# Tuning an antibody Fv against a bacterial S4 domain protein

The starting design is an antibody Fv that meets its target, a bacterial RNA-binding S4 domain-containing protein, with mostly hydrophobic VH contacts and mostly polar VL contacts.

Target: MIRLGQFLKFANLAETGGMARELIAEGAVSVNGEKETRRGRQLHPGDVVTVRSGDQQVTETVDLSGEIDVPW

Starting design: VH: EVQLVQSGAEVKKPGSSVKVSCKASGGFTSSIIISWVRQAPGQGLEWMGAIIPVRGRTNYAQKFQGRVTITADESTSTAYMELSSLRSEDTAVYYCARKLLFSLHLEYWGQGTLVTVSS VL: NFMLTQPHSVSESPGKTVTISCTRSSGSIDDNDVQWYQQRPGSAPTTVIYENDERPSGVPDRFSGSIDSSSNSASLTISGLKTEDEADYYCQSVDDSIKSKIFGGGTKLTVL

Folding the sequences together gives this model.
Amino acid sequence: MIRLGQFLKFANLAETGGMARELIAEGAVSVNGEKETRRGRQLHPGDVVTVRSGDQQVTETVDLSGEIDVPW
Amino acid sequence: EVQLVQSGAEVKKPGSSVKVSCKASGGFTSSIIISWVRQAPGQGLEWMGAIIPVRGRTNYAQKFQGRVTITADESTSTAYMELSSLRSEDTAVYYCARKLLFSLHLEYWGQGTLVTVSS
Amino acid sequence: NFMLTQPHSVSESPGKTVTISCTRSSGSIDDNDVQWYQQRPGSAPTTVIYENDERPSGVPDRFSGSIDSSSNSASLTISGLKTEDEADYYCQSVDDSIKSKIFGGGTKLTVL
Repeated sequence: MIRLGQFLKFANLAETGGMARELIAEGAVSVNGEKETRRGRQLHPGDVVTVRSGDQQVTETVDLSGEIDVPW
Repeated sequence: EVQLVQSGAEVKKPGSSVKVSCKASGGFTSSIIISWVRQAPGQGLEWMGAIIPVRGRTNYAQKFQGRVTITADESTSTAYMELSSLRSEDTAVYYCARKLLFSLHLEYWGQGTLVTVSS
Repeated sequence: NFMLTQPHSVSESPGKTVTISCTRSSGSIDDNDVQWYQQRPGSAPTTVIYENDERPSGVPDRFSGSIDSSSNSASLTISGLKTEDEADYYCQSVDDSIKSKIFGGGTKLTVL
């Protein structure tokens, strides 16, 4: 499984771990349509993560298969 | 419970190679990375590289590129680290350590293998 | 490429609190989370903190971790020091540009 804070960095939704932490804490992140403020929220394949910034939002589905760039 | 058991201590001459083994009692899954970390006497920890055993994918620290080869055998649940062109400064305890694919910390460590390089 | 700089040694009395620093030389400490390892003499390292401030199961809550962006550093704090805490402590982060784990130089904690 992957934790929400790590997923934001892994999926390029946040450039740094610090940015990911801030986005989660300020309530900019939703998991499966529900706001999530815990950076340790565990994610499973198929979970849907949304990051909101002003009028824009980006949504990514958790997919841990294949050619993913892993933290060594 | 995961346990990493390493091969025994070795004494090597300069210019030779050493191959250290690391057997994972829990086996290899697609979610595991095996890292190799060394520690010279009285010195700190130095990451050498890692392998994703199920995928055969490797990543080597720049300092060791060209001298280190990390491999794994899924059928025996054993990872190997081979260091070539040994020098006296390669004298160290060599550890294998396991992390889950998306975790950031080395969760389980082997007992260490002392490799002594002397003429 | 960056380095993580730790004090060579720290000492403190049983029952007191000690803080071990880990300063990143270039780039931001916030780029990647910091891990902390404890290594007792003759033993392999064990994790005491991961992801800046998380404790693995079995690590007492007197171990804590923090980040200070203004000083570009991470800290390990051990309160209620016990003689069993006497060990070497290493911080660790990741350098994304070379995809390598980077360890600090280590800190010897003496409990007097």

Numbering is sequential along each chain; binder residues carry VH or VL, and unprefixed residues are the target's. The target's C-terminal Trp72 sits among the VH loops and VL Lys101, while VH Phe102 covers Ile2, Leu64, Ile68 and Val70. Acidic VL loops face Arg3, Lys9 and Arg39.

All structures and outcomes here are computed, with a model's interface score deciding each comparison in place of an assay.

## 1. VH 102 and VL 54

Glycine in place of VH Phe102, with valine in place of VL Glu54, is predicted to weaken binding. The pair removes the ring covering the hydrophobic patch and the salt bridges to Arg3 and Arg39. Either could matter, and the model cannot place the variant reliably.

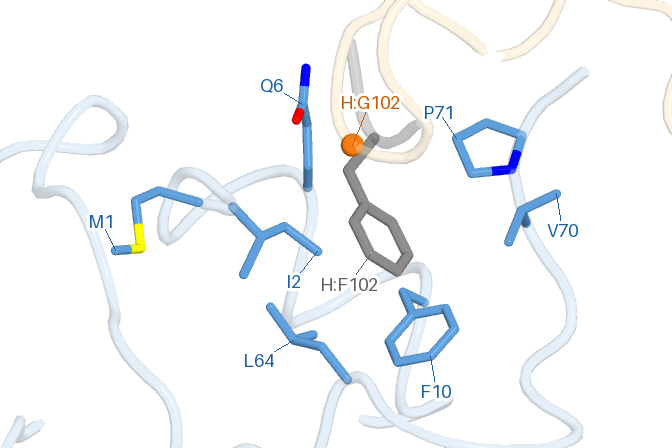
Glycine in place of VH Phe102, overlaid on the earlier pose near Ile2 and Leu64, with the old residue gray, the new orange and the target blue. Each close-up shows one of several predicted models, with close polar atoms joined by dashes; the discussion ignores those that don't recur across predictions.

## 2. VH 31 and 52

Aspartate in place of VH Ser31 and valine in place of VH Ile52 give a predicted gain, making this the incumbent. VH 31 has no stable contact either way. VH Val52 keeps Trp72 and adds Val70, while VH Leu101 shifts from Val70 to Pro71, so repacking along the target's tail may contribute.

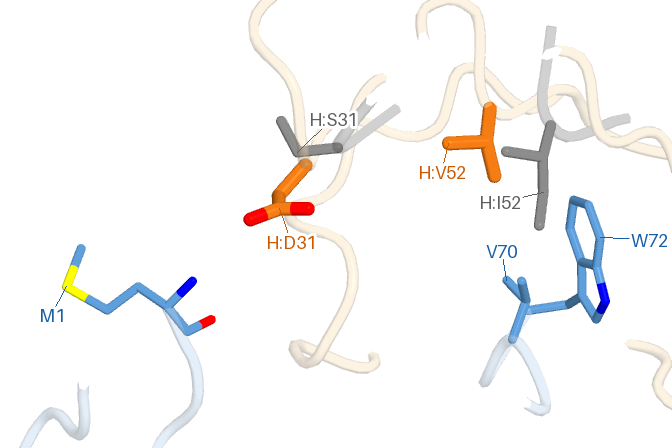
VH Asp31 and VH Val52, with Met1, Val70 and Trp72.

## 3. VL 32 and 50

Tyrosine in place of VL Asn32 plus tryptophan in place of VL Tyr50 is inferior by the score. The asparagine hydrogen-bonds to Lys9, and the framework tyrosine only grazes Arg3. Larger rings may crowd this polar region, though no dependable pose confirms it.

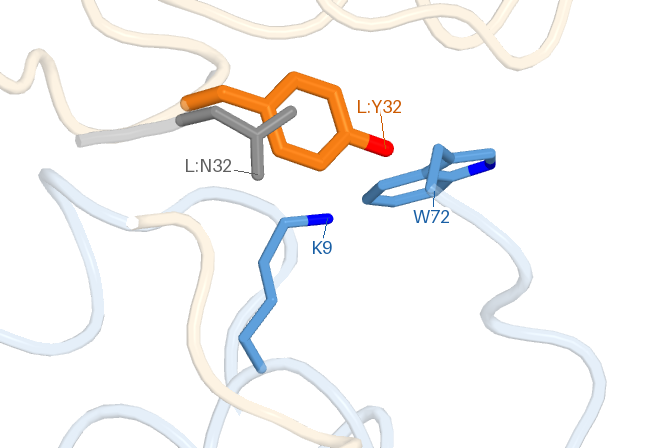
Tyrosine in place of VL Asn32, with Lys9 and Trp72.

## 4. VH 55 and VL 30

With asparagine in place of VH Arg55 and proline in place of VL Asp30, the model finds binding less likely. The arginine lies against Ile68, and the aspartate's backbone bonds to Gly17 and Gly18. Proline restricts the backbone and lacks an amide hydrogen, which could disturb that pairing, but the new geometry is uncertain.

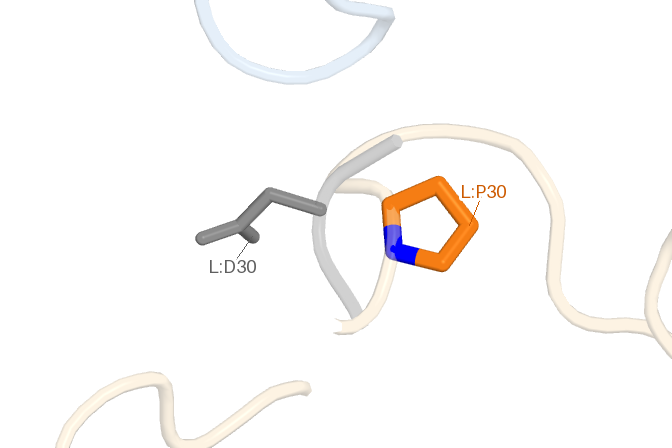
Proline in place of VL Asp30, overlaid on the earlier pose.

## 5. VL 30 and 33

Glutamate in place of both VL Asp30 and VL Asp33 leaves predicted binding about level, so the incumbent stays. VL Glu30 keeps the backbone bond to Gly18, and VL Glu33 trades Arg21 for Gln6 and Lys9. Other VL residues release Lys9, perhaps cancelling any benefit.

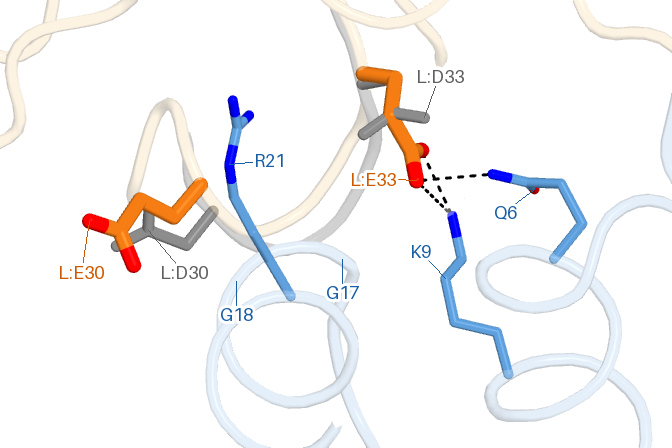
VL Glu30 and VL Glu33, with Gln6, Lys9, Gly18 and Arg21.

## 6. VH 102 and VL 31

Asparagine in place of VH Phe102 and tryptophan in place of VL Asp31 bring a large predicted loss. No trustworthy pose emerges. A small amide seems a poor match for Ile2, Phe10, Leu64, Ile68 and Pro71, and the tryptophan may disrupt a backbone hydrogen bond with Lys9.

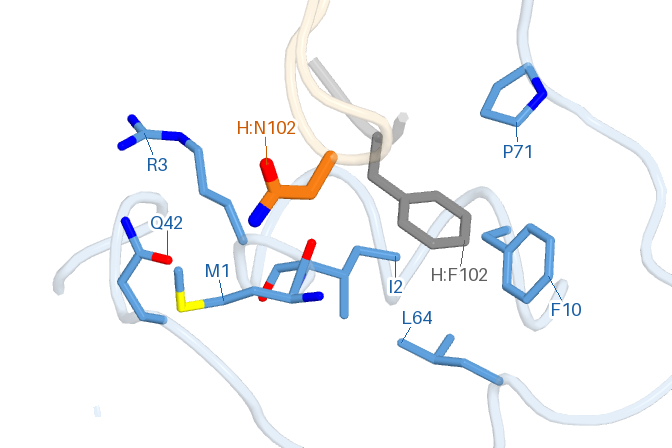
Asparagine in place of VH Phe102, overlaid on the earlier pose near Ile2, Phe10 and Leu64.

## 7. VH 33 and 52

Valine in place of VH Ile33 with isoleucine in place of VH Val52 scores about the same and is not kept. Both still touch Trp72, and Val70 passes from VH 52 to VH Leu101. Small aliphatic exchanges appear tolerated here.

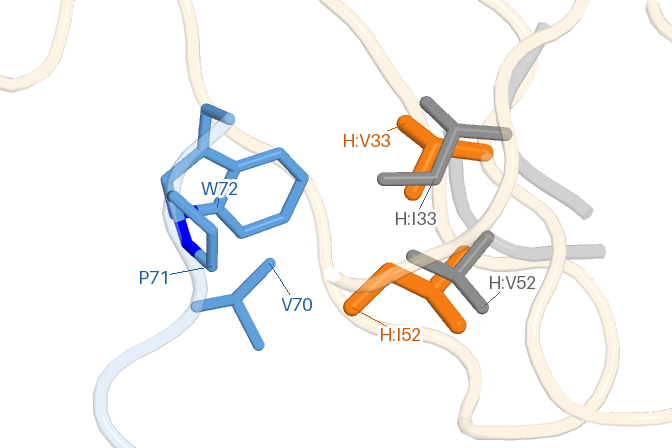
VH Val33 and VH Ile52, with Val70, Pro71 and Trp72.

## 8. VH 52 and VL 51

Asparagine in place of VH Val52 and glutamine in place of VL Glu51 are predicted to diminish binding sharply. One puts a polar group where valine meets Val70 and Trp72; the other neutralizes a salt-bridge partner of Arg3 and Arg39. Both are plausible costs, although the variant's placement is unresolved.

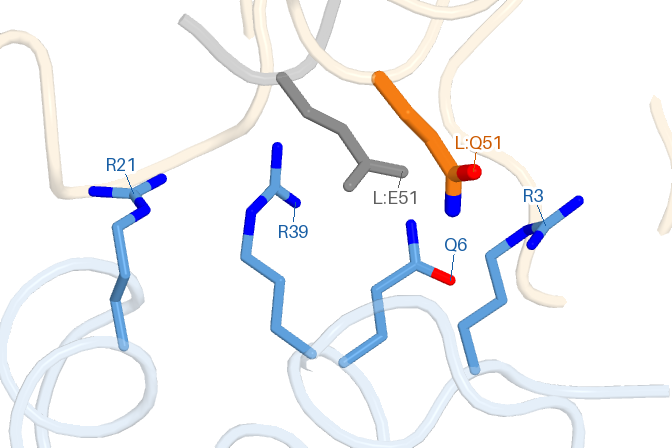
Glutamine in place of VL Glu51, with Arg3, Arg21 and Arg39.

## 9. VH 50 and VL 54

Phenylalanine in place of VH Ala50, alongside glutamine in place of VL Glu54, is far inferior by the score. The alanine sits directly against Trp72, where a ring may not fit, and glutamine cannot keep the salt bridge to Arg39. Without a reliable pose, both explanations remain inferences.

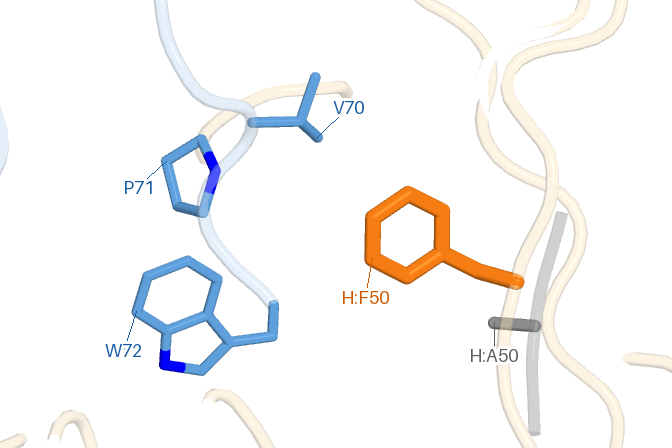
Phenylalanine in place of VH Ala50, with Val70, Pro71 and Trp72.

## 10. VH 33 and 102

Methionine in place of VH Ile33 and tyrosine in place of VH Phe102 produce a predicted loss. The new contacts are uncertain. Tyrosine may push a hydroxyl into the nonpolar patch around Phe10, or flexible methionine may support Trp72 less well than isoleucine.

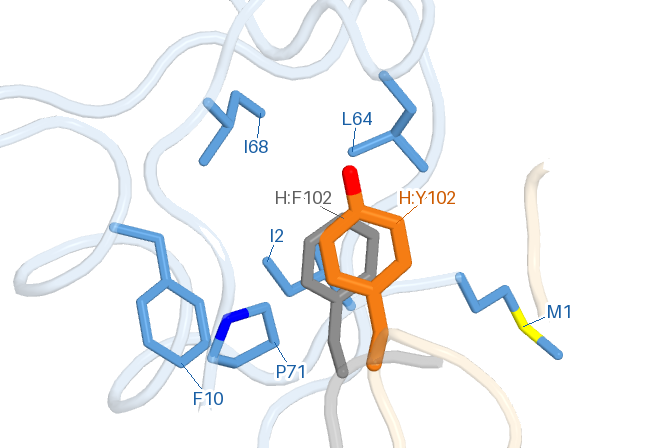
Tyrosine in place of VH Phe102, with Ile2, Phe10 and Leu64.

## 11. VH 58 and VL 32

Phenylalanine in place of VH Thr58 and glutamine in place of VL Asn32 make little predicted difference, and neither carries forward. VH 58 still only brushes Trp72. Lys9 loses its bonds with VL 31, 32 and 96, suggesting that this network has some slack.

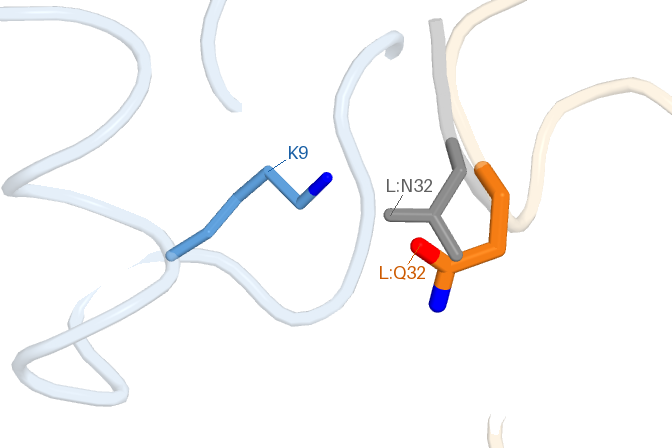
Glutamine in place of VL Asn32, beside Lys9.

## 12. VH 52 and 104

Alanine in place of VH Val52 with isoleucine in place of VH Leu104 roughly ties the incumbent, which stays. The alanine keeps Trp72 but loses Val70, which VH Ile33 and VH Arg57 pick up, possibly compensating. VH 104 still rests on Gln6.

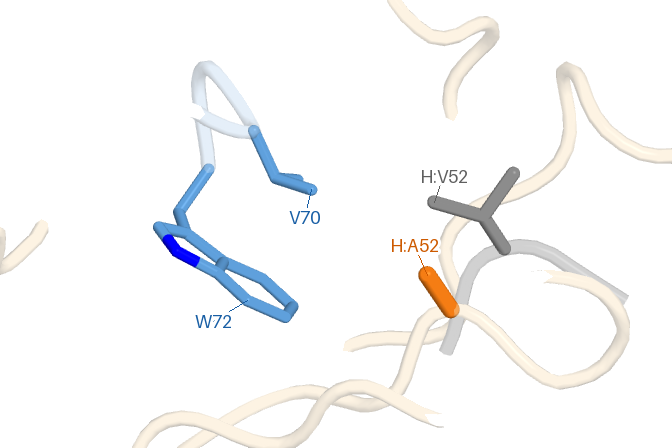
Alanine in place of VH Val52, with Val70 and Trp72.

## 13. VL 51 and 94

Aspartate in place of VL Glu51 and tyrosine in place of VL Val94 are predicted to boost binding, and both carry forward. The shorter acid keeps the Arg3 salt bridge, loses the one to Arg39 and hydrogen-bonds to Gln6.

Where valine makes no lasting contact, VL Tyr94 reaches from CDR-L3 to Phe10, Pro71 and Trp72, and bonds to the Trp72 backbone. Filling that space is an attractive explanation, but this step does not isolate it.

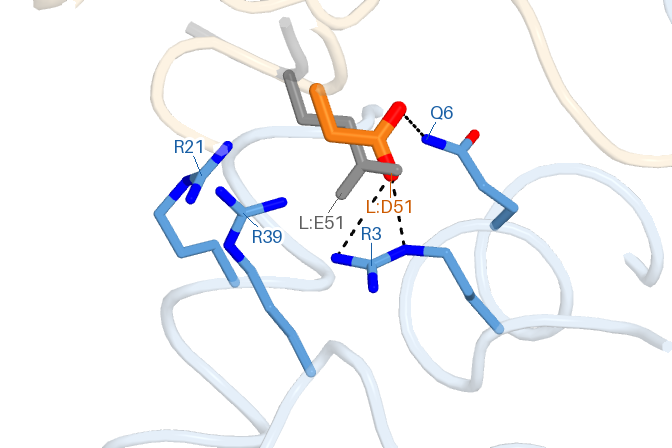
Aspartate in place of VL Glu51, with Arg3, Gln6 and Arg39.

## 14. VH 52 and VL 101

Isoleucine in place of VH Val52 and leucine in place of VL Lys101 are predicted to strengthen binding greatly, giving a new incumbent. Both contact Trp72, though the lysine's hydrogen bond to its backbone disappears. Elsewhere, VH Leu100 gains Met1 and VH Phe102 gains Phe7.

A more hydrophobic enclosure probably suits the indole. VH Ile52 shows no evident benefit in step 7, which hints at the leucine, although the background differs.

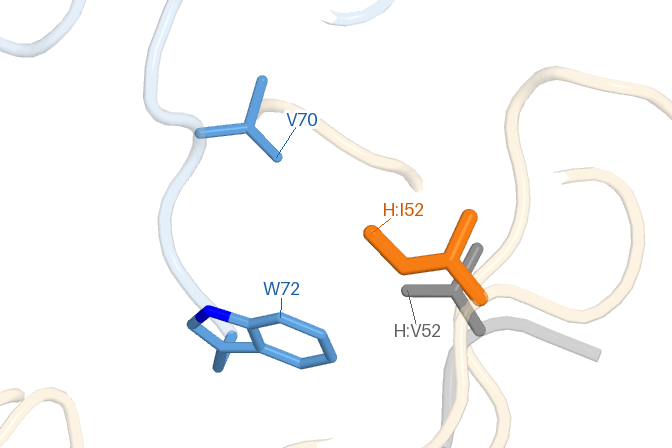
Isoleucine in place of VH Val52, with Val70 and Trp72.

## 15. VH 99 and VL 94

Arginine in place of VH Lys99 and alanine in place of VL Tyr94 make binding much less likely, by the model. The lysine bonds to the Pro71 backbone and lines Trp72, a fit that bulkier arginine may spoil. Alanine cannot span Phe10, Pro71 and Trp72 as tyrosine does. The variant has no convincing pose.

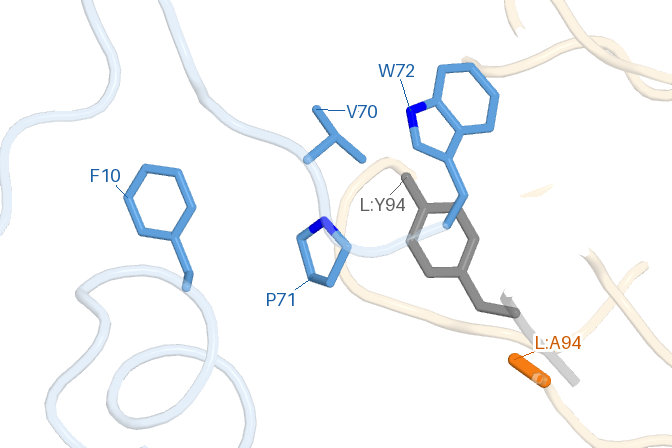
Alanine in place of VL Tyr94, with Phe10, Pro71 and Trp72.

## 16. VH 33 and VL 51

Tyrosine in place of VH Ile33 plus glutamate in place of VL Asp51 is a predicted loss. The tyrosine keeps Trp72 and adds Val70 and a bond to the Pro71 backbone. The glutamate gains a salt bridge to Arg39 as VL Asp33 loses its own. These contacts do not clearly explain the result.

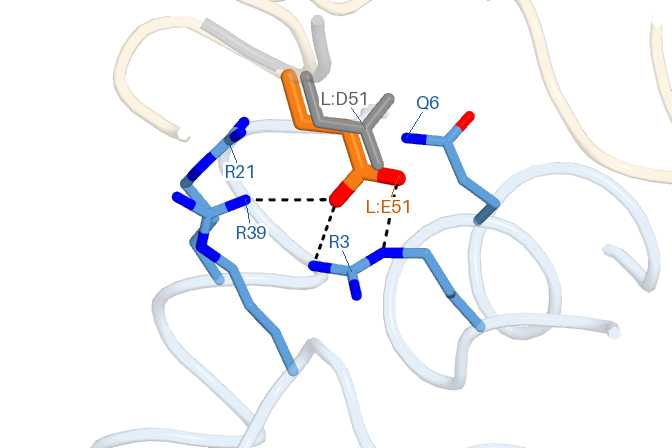
Glutamate in place of VL Asp51, with Arg3, Gln6, Arg21 and Arg39.

## 17. VH 58 and VL 51

Leucine in place of VH Thr58 and glutamate in place of VL Asp51 leave the score essentially unchanged, so the incumbent stands. VH 58 remains peripheral, and the glutamate again takes over the Arg39 salt bridge. Either acid seems acceptable, pointing tentatively to VH Tyr33 for the loss in step 16 and VL Tyr94 for the gain in step 13.

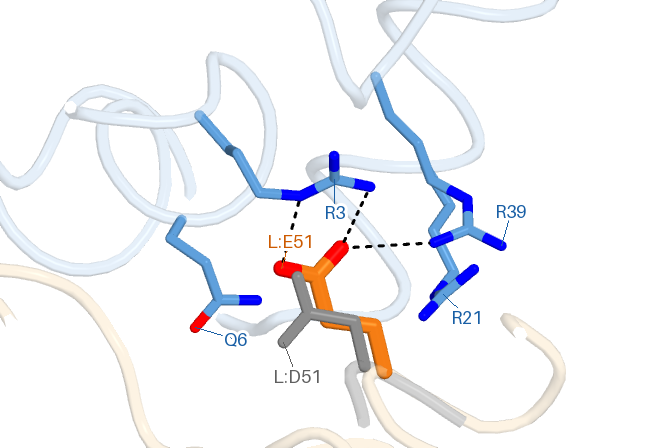
Glutamate in place of VL Asp51, among Arg3, Gln6, Arg21 and Arg39.

## What the predictions favor

The best design comes from step 14: VH: EVQLVQSGAEVKKPGSSVKVSCKASGGFTSDIIISWVRQAPGQGLEWMGAIIPVRGRTNYAQKFQGRVTITADESTSTAYMELSSLRSEDTAVYYCARKLLFSLHLEYWGQGTLVTVSS VL: NFMLTQPHSVSESPGKTVTISCTRSSGSIDDNDVQWYQQRPGSAPTTVIYDNDERPSGVPDRFSGSIDSSSNSASLTISGLKTEDEADYYCQSYDDSIKSLIFGGGTKLTVL

It differs from the start by VH Asp31, VL Asp51, VL Tyr94 and VL Leu101. It is far superior by the score, and its interface is modelled with confidence.

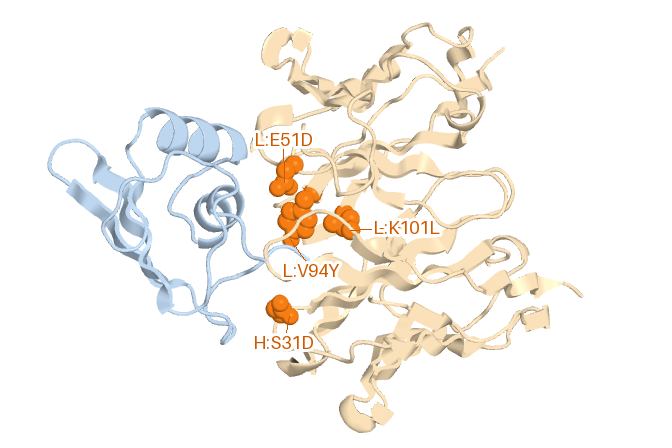
The final complex, with the target pale blue, the binder pale orange and side chains that differ from the start as orange spheres.

Because the substitutions come in pairs, single-position preferences are inferences. The predictions favor a snug, largely hydrophobic pocket for Trp72: alanine at VH 50, modest aliphatic residues at VH 33 and 52, lysine at VH 99, tyrosine at VL 94 and leucine at VL 101. They also favor phenylalanine at VH 102 for the patch around Ile2, Phe10 and Leu64, and acids at VL 51 and 54 facing Arg3 and Arg39.

They argue against shrinking VH 102 or making it polar, placing rings at VH 33 or 50, neutralizing the CDR-L2 acids, and putting proline or bulky aromatics into the CDR-L1 stretch that meets Lys9, Gly17 and Gly18.